This site on a DUF4186 domain-containing protein from Actinomycetes mixes positively charged arginines with aromatic rings, spread over helices and loops. A binder has to cover the nonpolar surfaces without leaving nearby charges and backbone groups cut off from water and unpaired.

Target sequence: MPDPAEIDDRIDRATARPFGRRFHLRGRERATAELRGQQTMRAHAAEIIAERLAPAEPRNDGRQTPYRNHPVFVAQHATATCCRNCLETWHGIAKGHRLDRGERAYVVEVIGRWIDRGLETSTAGRTRGAPPRAGREGGPEGGG

Starting minibinder, 71 residues: EEEMEEGALSEEEADAIASALFAAMDRFYAIEEKNGGKLSAEDAEMLEILERLMEMLRRYMDREEAEEEEQ

All structures and binding changes here are computed from predicted interfaces, not measured. Each trial mutates the binder in the baseline, the best design so far.

## Trial 1: Phe22 and Arg58

Phe22Trp+Arg58Ile alters both binder helices. In the first, Phe22 rests against target Phe19, Arg22, Phe23 and Tyr67; in the second, Arg58 touches target Phe19 and Cys86, near the like-charged Arg17. The likely effect is that binding gets weaker. The variant has no reliable predicted placement. Tryptophan may be too bulky here, though Arg58Ile could also contribute.

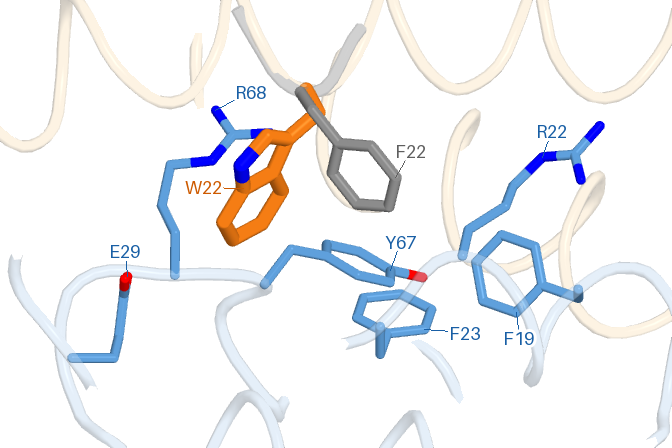
Phe22Trp overlaid on the earlier pose near target Phe19, Phe23 and Tyr67, with the old side chain gray, the new one orange and target residues blue. These views use one predicted model apiece and draw its polar contacts as dashes; only those that persist from model to model count as bonds in the text.

## Trial 2: Ala14, Ala23 and Glu64

Ala14Ile+Ala23Pro+Glu64Gln changes residues with no lasting target contact. As far as predicted binding goes, the combination is detrimental. No dependable complex emerges, and the original contacts do not explain why. Proline, which lacks a backbone NH, may disrupt the binder's first helix.

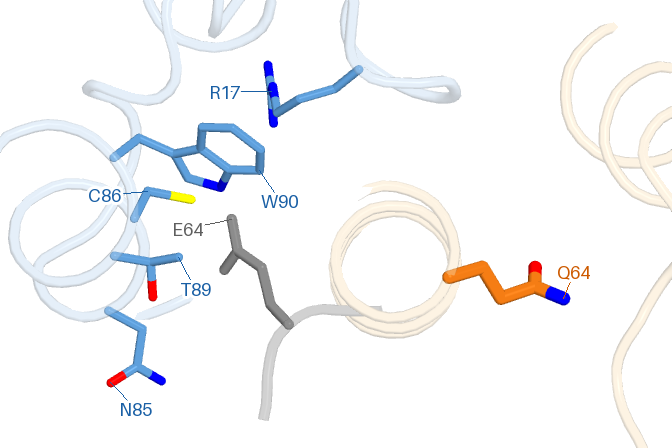
Glu64Gln overlaid on the earlier pose, with target Arg17, Thr89 and Trp90.

## Trial 3: Phe22 and Glu68

Phe22Tyr+Glu68Asn adds a hydroxyl to the ring lying against target Phe19, Arg22, Phe23 and Tyr67, and replaces a glutamate with no regular partner. Given these mutations, the variant is expected to fall short of the baseline in binding. Its position on the target is uncertain. The hydroxyl may be costly to bury among aromatic rings.

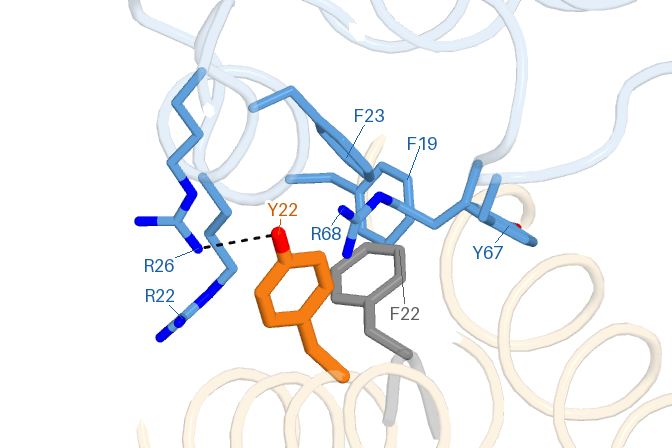
Phe22Tyr with target Phe19, Arg22, Phe23 and Tyr67.

## Trial 4: Asp15 and Glu55

Asp15Tyr+Glu55Trp exchanges acids for aromatics. Binder Asp15 forms a salt bridge with target Arg22, and binder Glu55 lies against target Gly62. For binding to the target, the pair is predicted to be detrimental. No convincing binding mode is found. Tyrosine cannot preserve the charge pairing, and tryptophan may crowd the target loop.

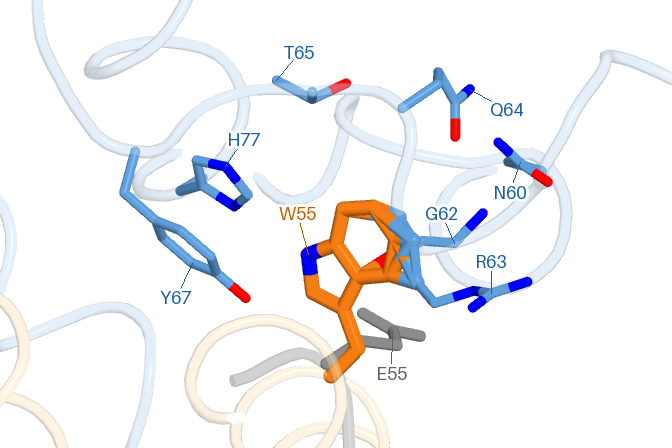
Glu55Trp with target Gly62, Arg63 and Tyr67.

## Trial 5: Leu21 and Asp62

In Leu21Gln+Asp62Gln, the original leucine has no consistent target contact, while the aspartate forms a salt bridge with target Arg17 and a hydrogen bond to the backbone of target Phe19. I'd call this pair a predicted loser for binding. The variant cannot be placed with confidence. Neutralizing Asp62 may remove an anchor, or a polar replacement for Leu21 may loosen the binder's own packing.

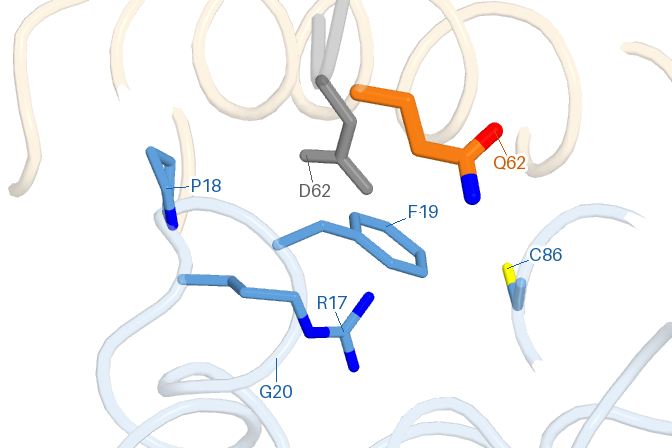
Asp62Gln with target Arg17, Pro18 and Phe19.

## Trial 6: Tyr29 and Glu51

Tyr29Arg+Glu51Arg replaces a tyrosine leaning on target Arg68 and a glutamate that just grazes target Arg63 and Tyr67. Once these mutations are made, the binder is expected to grip more loosely than the baseline does. Its new contacts are unresolved, but repulsion between the added arginines and the target's own is a plausible cause.

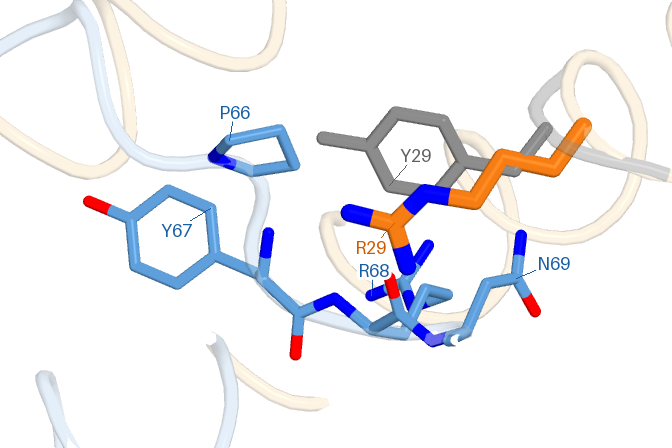
Tyr29Arg overlaid on the earlier pose, with target Pro66, Tyr67 and Arg68.

## Trial 7: Ala18 and Glu55

Ala18Thr+Glu55Ser enlarges a side chain touching target Arg22 and shortens one touching target Gly62. The likely effect is that binding gets much stronger, and this variant replaces the starting design as the baseline.

Binder Thr18 still meets target Arg22, while Ser55 gains a backbone hydrogen bond with target Tyr67. Binder Glu11 adds a salt bridge to target Arg22, binder Arg58 no longer sits close to target Arg17, and binder Phe22 leaves target Phe19 and Tyr67. Serine may let the binder settle differently against the loop, although neither mutation is tested alone.

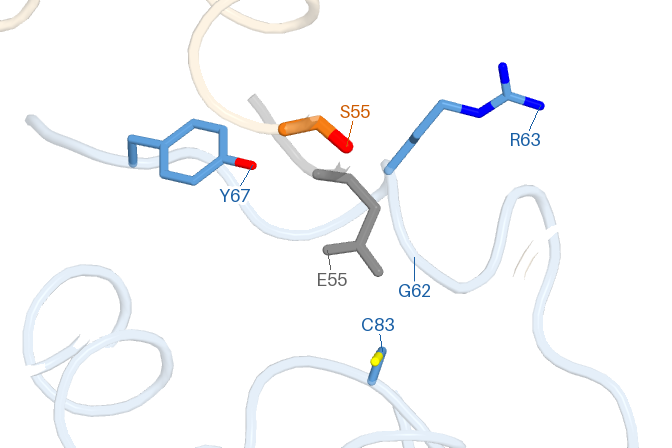
Glu55Ser with target Gly62, Arg63 and Tyr67.

## Trial 8: Phe22, Met25 and Glu51

Phe22Tyr+Met25Ser+Glu51Asp acts around the same target loop. Phe22 now touches target Phe23 and Arg68, Met25 target Tyr67 and Arg68, and Glu51 target Tyr67. As far as modelled binding goes, the set is strongly detrimental.

Tyr22 hydrogen-bonds to target Glu29, and both Tyr22 and Ser25 touch target Tyr67. However, Asp51 hardly reaches the loop, and binder Ser55 loses its backbone hydrogen bond. The shorter side chains may support the loop too poorly for a new polar contact to compensate.

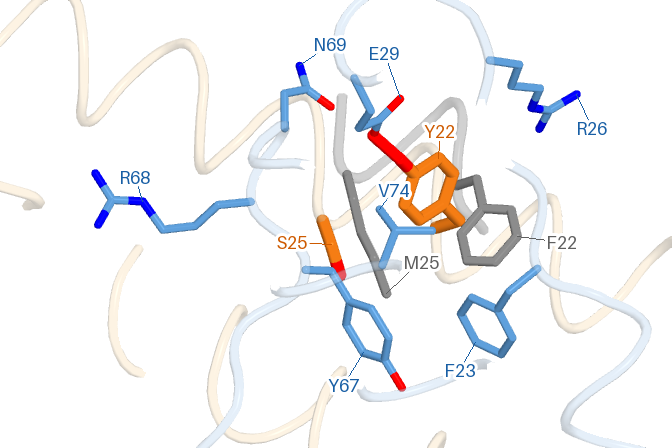
Phe22Tyr+Met25Ser with target Phe23, Glu29, Tyr67 and Arg68.

## Trial 9: Asp15 and Glu69

Asp15Ser+Glu69Ile removes an acid paired with target Arg22 and another with no settled contact. Given these mutations, the variant is expected to fall short of the baseline in binding.

Ile69 finds target Arg13 and Trp90, and binder Glu65 also reaches that tryptophan, but Ser15 only brushes target Arg22. The lost salt bridge, along with lost contacts to target Arg68 and Asn69, may outweigh the added packing.

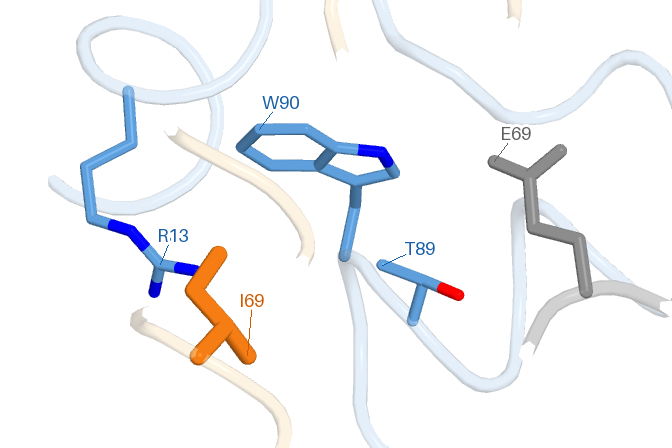
Glu69Ile with target Arg13, Thr89 and Trp90, the old binder overlaid on the new pose.

## Trial 10: Thr18 and Ser55

Thr18Ala+Ser55Asp restores alanine against target Arg22 and puts an acid where serine makes a backbone hydrogen bond with target Tyr67. For predicted binding, the pair is highly detrimental.

Both contacts survive, so they do not explain the drop. Elsewhere, despite some new contacts, binder Glu11 loses its bridge to target Arg22, and binder Phe22 and Met25 leave target Arg68. A carboxylate at binder position 55, the smaller alanine, or both may shift how the helices sit.

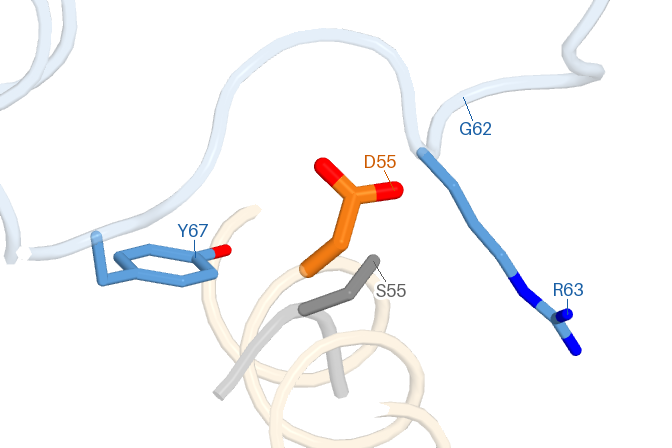
Ser55Asp with target Gly62, Arg63 and Tyr67.

## Trial 11: Asp26 and Tyr29

Asp26Tyr+Tyr29Val replaces an aspartate that pairs with target Arg68, near the like-charged target Glu29, and a tyrosine resting on target Arg68 and Asn69. I'd call this a heavy loser for predicted binding. No trustworthy arrangement of the complex results. Target Arg68 is denied both a countercharge and an aromatic neighbor, which probably costs more than any repulsion relieved.

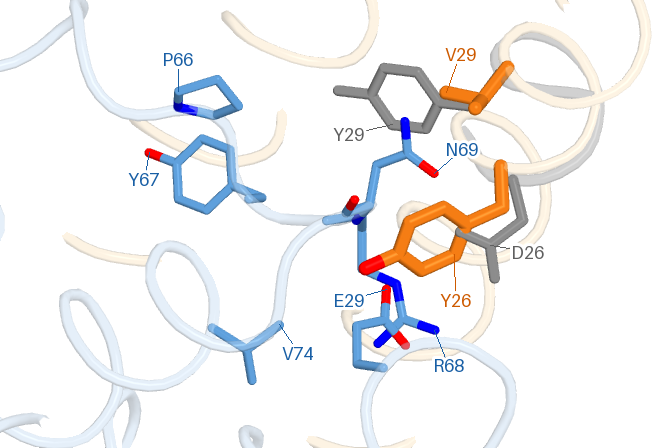
Asp26Tyr+Tyr29Val overlaid on the earlier pose, with target Glu29, Arg68 and Asn69.

## Trial 12: Phe22 and Glu69

Phe22Ser+Glu69His removes the ring touching target Phe23 and Arg68 and changes a glutamate without a steady partner. Once these mutations are made, the binder is predicted to grip far more loosely than the baseline does. Where it would sit is unclear. Serine is probably too small and polar to cover the surface that phenylalanine leaves.

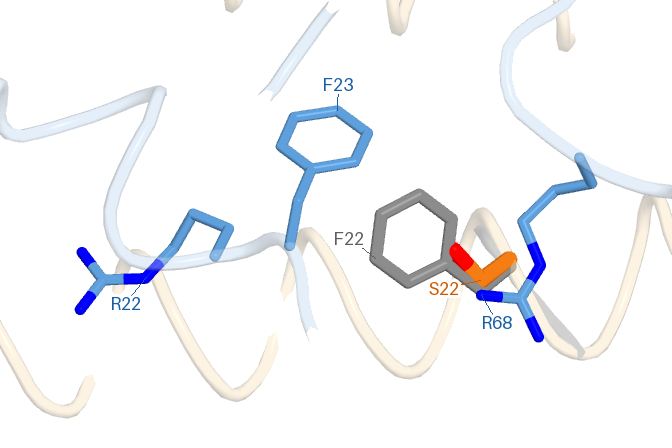
Phe22Ser overlaid on the earlier pose, with target Arg22, Phe23 and Arg68.

## Trial 13: Glu51, Arg52 and Glu64

Glu51Trp+Arg52Tyr+Glu64Val strips charges from the binder's second helix. Glu51 touches target Tyr67, Arg52 lies near target Arg63, and Glu64 has no persistent contact. The likely effect is that binding gets much weaker. With no reliable geometry to inspect, one guess is that adjacent large aromatics crowd the target loop.

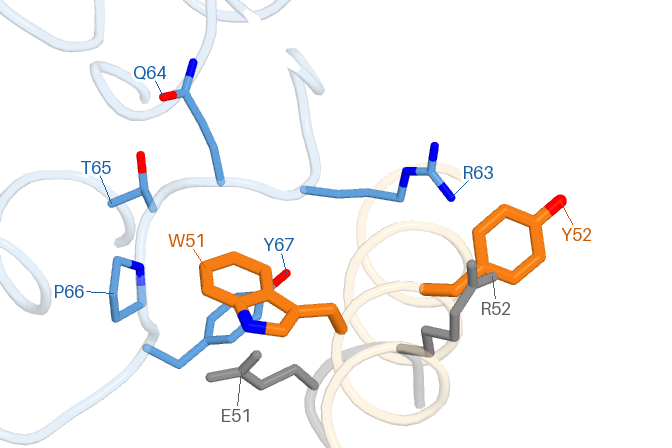
Glu51Trp+Arg52Tyr with target Arg63, Gln64 and Tyr67.

## Trial 14: Met54 and Ser55

Met54Trp+Ser55Arg replaces a methionine lying against target Phe19 and Tyr67, and the serine with a backbone hydrogen bond to that tyrosine. As far as computed binding goes, the pair is severely detrimental. The prediction settles on no clear complex. Both side chains may be too large, and arginine also brings positive charge toward target Arg63.

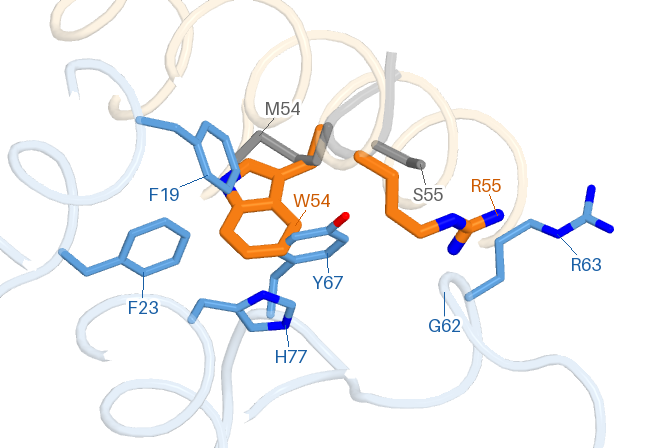
Met54Trp+Ser55Arg overlaid on the earlier pose, with target Phe19, Arg63 and Tyr67.

## Trial 15: Asp15 and Phe22

Asp15Glu+Phe22Leu lengthens the acid paired with target Arg22 and substitutes leucine for the ring against target Phe23 and Arg68. Given these mutations, the variant is expected to surpass the baseline in binding, and both carry forward.

Glu15 keeps the salt bridge, and Leu22 contacts target Tyr67 and Arg68. Binder Tyr29 gains contact with target Pro66 and a hydrogen bond to the backbone of target Tyr67. Leucine may fit more easily while staying nonpolar, though the longer acid could share the credit.

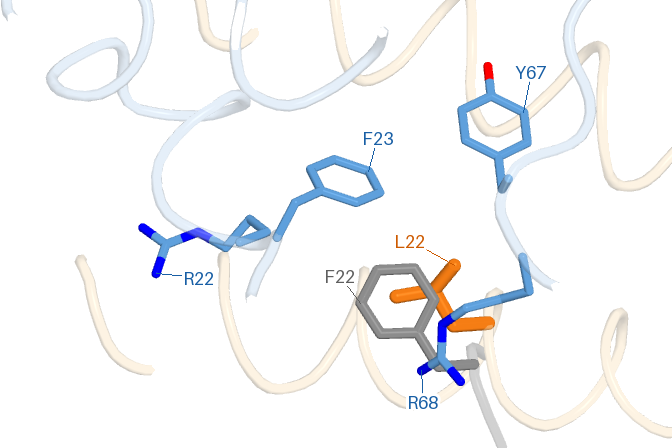
Phe22Leu with target Arg22, Phe23, Tyr67 and Arg68.

## Trial 16: Met25, Arg52 and Arg58

Met25Ile+Arg52Thr+Arg58Gln changes a methionine touching target Tyr67, an arginine against target Arg63, and another against target Phe19 and Cys86. For binding to the target, the set is predicted to be beneficial, and it becomes the baseline.

Ile25 retains target Tyr67, Gln58 retains target Phe19, and Thr52 scarcely meets target Arg63. Binder Leu22 trades target Arg68 for Phe23, and binder Glu69 gains a salt bridge with target Arg13. Shedding positive charge plausibly suits this arginine-rich surface. Binder Ser55 loses its backbone bond to target Tyr67, so that bond appears dispensable.

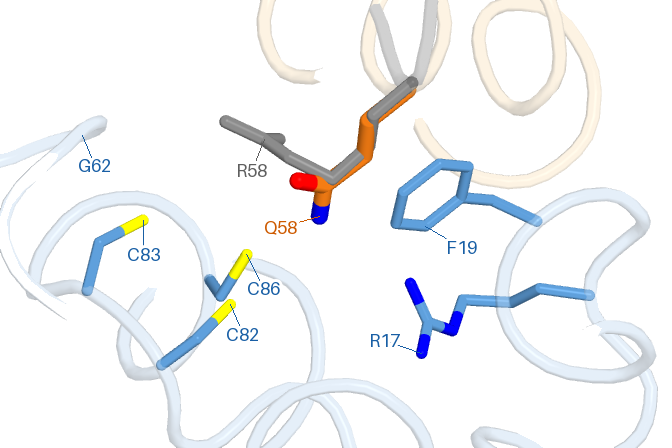
Arg58Gln with target Arg17, Phe19 and Cys86.

## Trial 17: Glu51, Ser55 and Ala66

Glu51Ile+Ser55His+Ala66Leu alters the binder's second helix. Glu51 rests on target Tyr67, Ser55 now hydrogen-bonds to the backbone of target Gly62, and Ala66 skims target Thr89 and Trp90. I'd call this a predicted loser for binding, by a wide margin.

Ile51 contacts target Arg63 instead, His55 keeps the hydrogen bond, and Leu66 meets target Thr89. Hydrogen bonds disappear between binder Tyr29 and target Tyr67, and between binder Glu70 and target Thr89. The added bulk may fit locally while displacing contacts elsewhere.

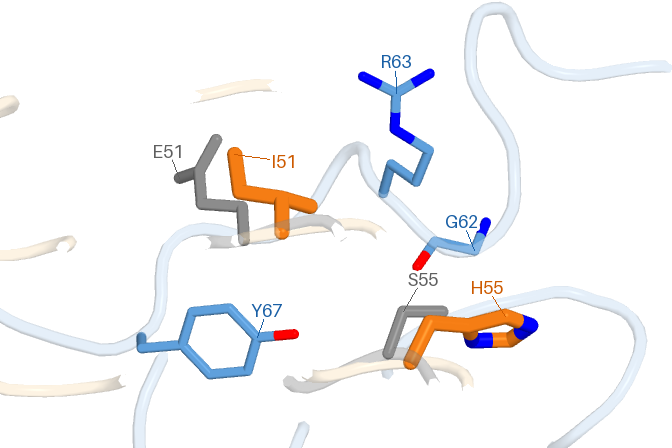
Ser55His+Glu51Ile with target Gly62, Arg63 and Tyr67.

## The resulting design

The best design comes from trial 16 and carries Asp15Glu+Ala18Thr+Phe22Leu+Met25Ile+Arg52Thr+Glu55Ser+Arg58Gln. It is predicted to bind far better than the start, with a confidently modelled interface.

Final sequence: EEEMEEGALSEEEAEAITSALLAAIDRFYAIEEKNGGKLSAEDAEMLEILETLMSMLQRYMDREEAEEEEQ

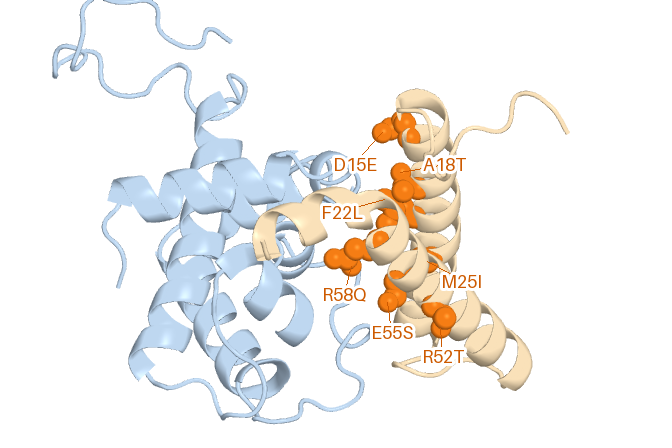
The whole final complex, with the target pale blue, the binder pale orange and side chains that differ from the start as orange spheres.

## What this target wants

Because every trial combines mutations, preferences at single positions are inferences. The predictions favor acids facing the target's arginines: binder Glu11 and Glu15 at target Arg22, binder Asp26 at target Arg28 and Arg68, and binder Glu48, Asp62 and Glu69 at target Arg63, Arg17 and Arg13, respectively.

Between these charges, they favor medium-sized nonpolar side chains. Binder Leu22, Ile25, Met54 and Met61 together cover target Pro18, Phe19, Phe23 and Tyr67. Along the target loop, binder position 55 is best small and polar, Tyr29 supplies both a ring and a hydrogen bond, and Glu51 has the reach to meet target Tyr67. Neutral polar residues suit binder positions 18, 52 and 58.

The predictions disfavor added arginines, loss of the acids at binder positions 15, 26 and 62, and proline within the first helix. They also argue against larger aromatics or serine at binder position 22, tryptophan at 51 or 54, and bulk or charge at 55.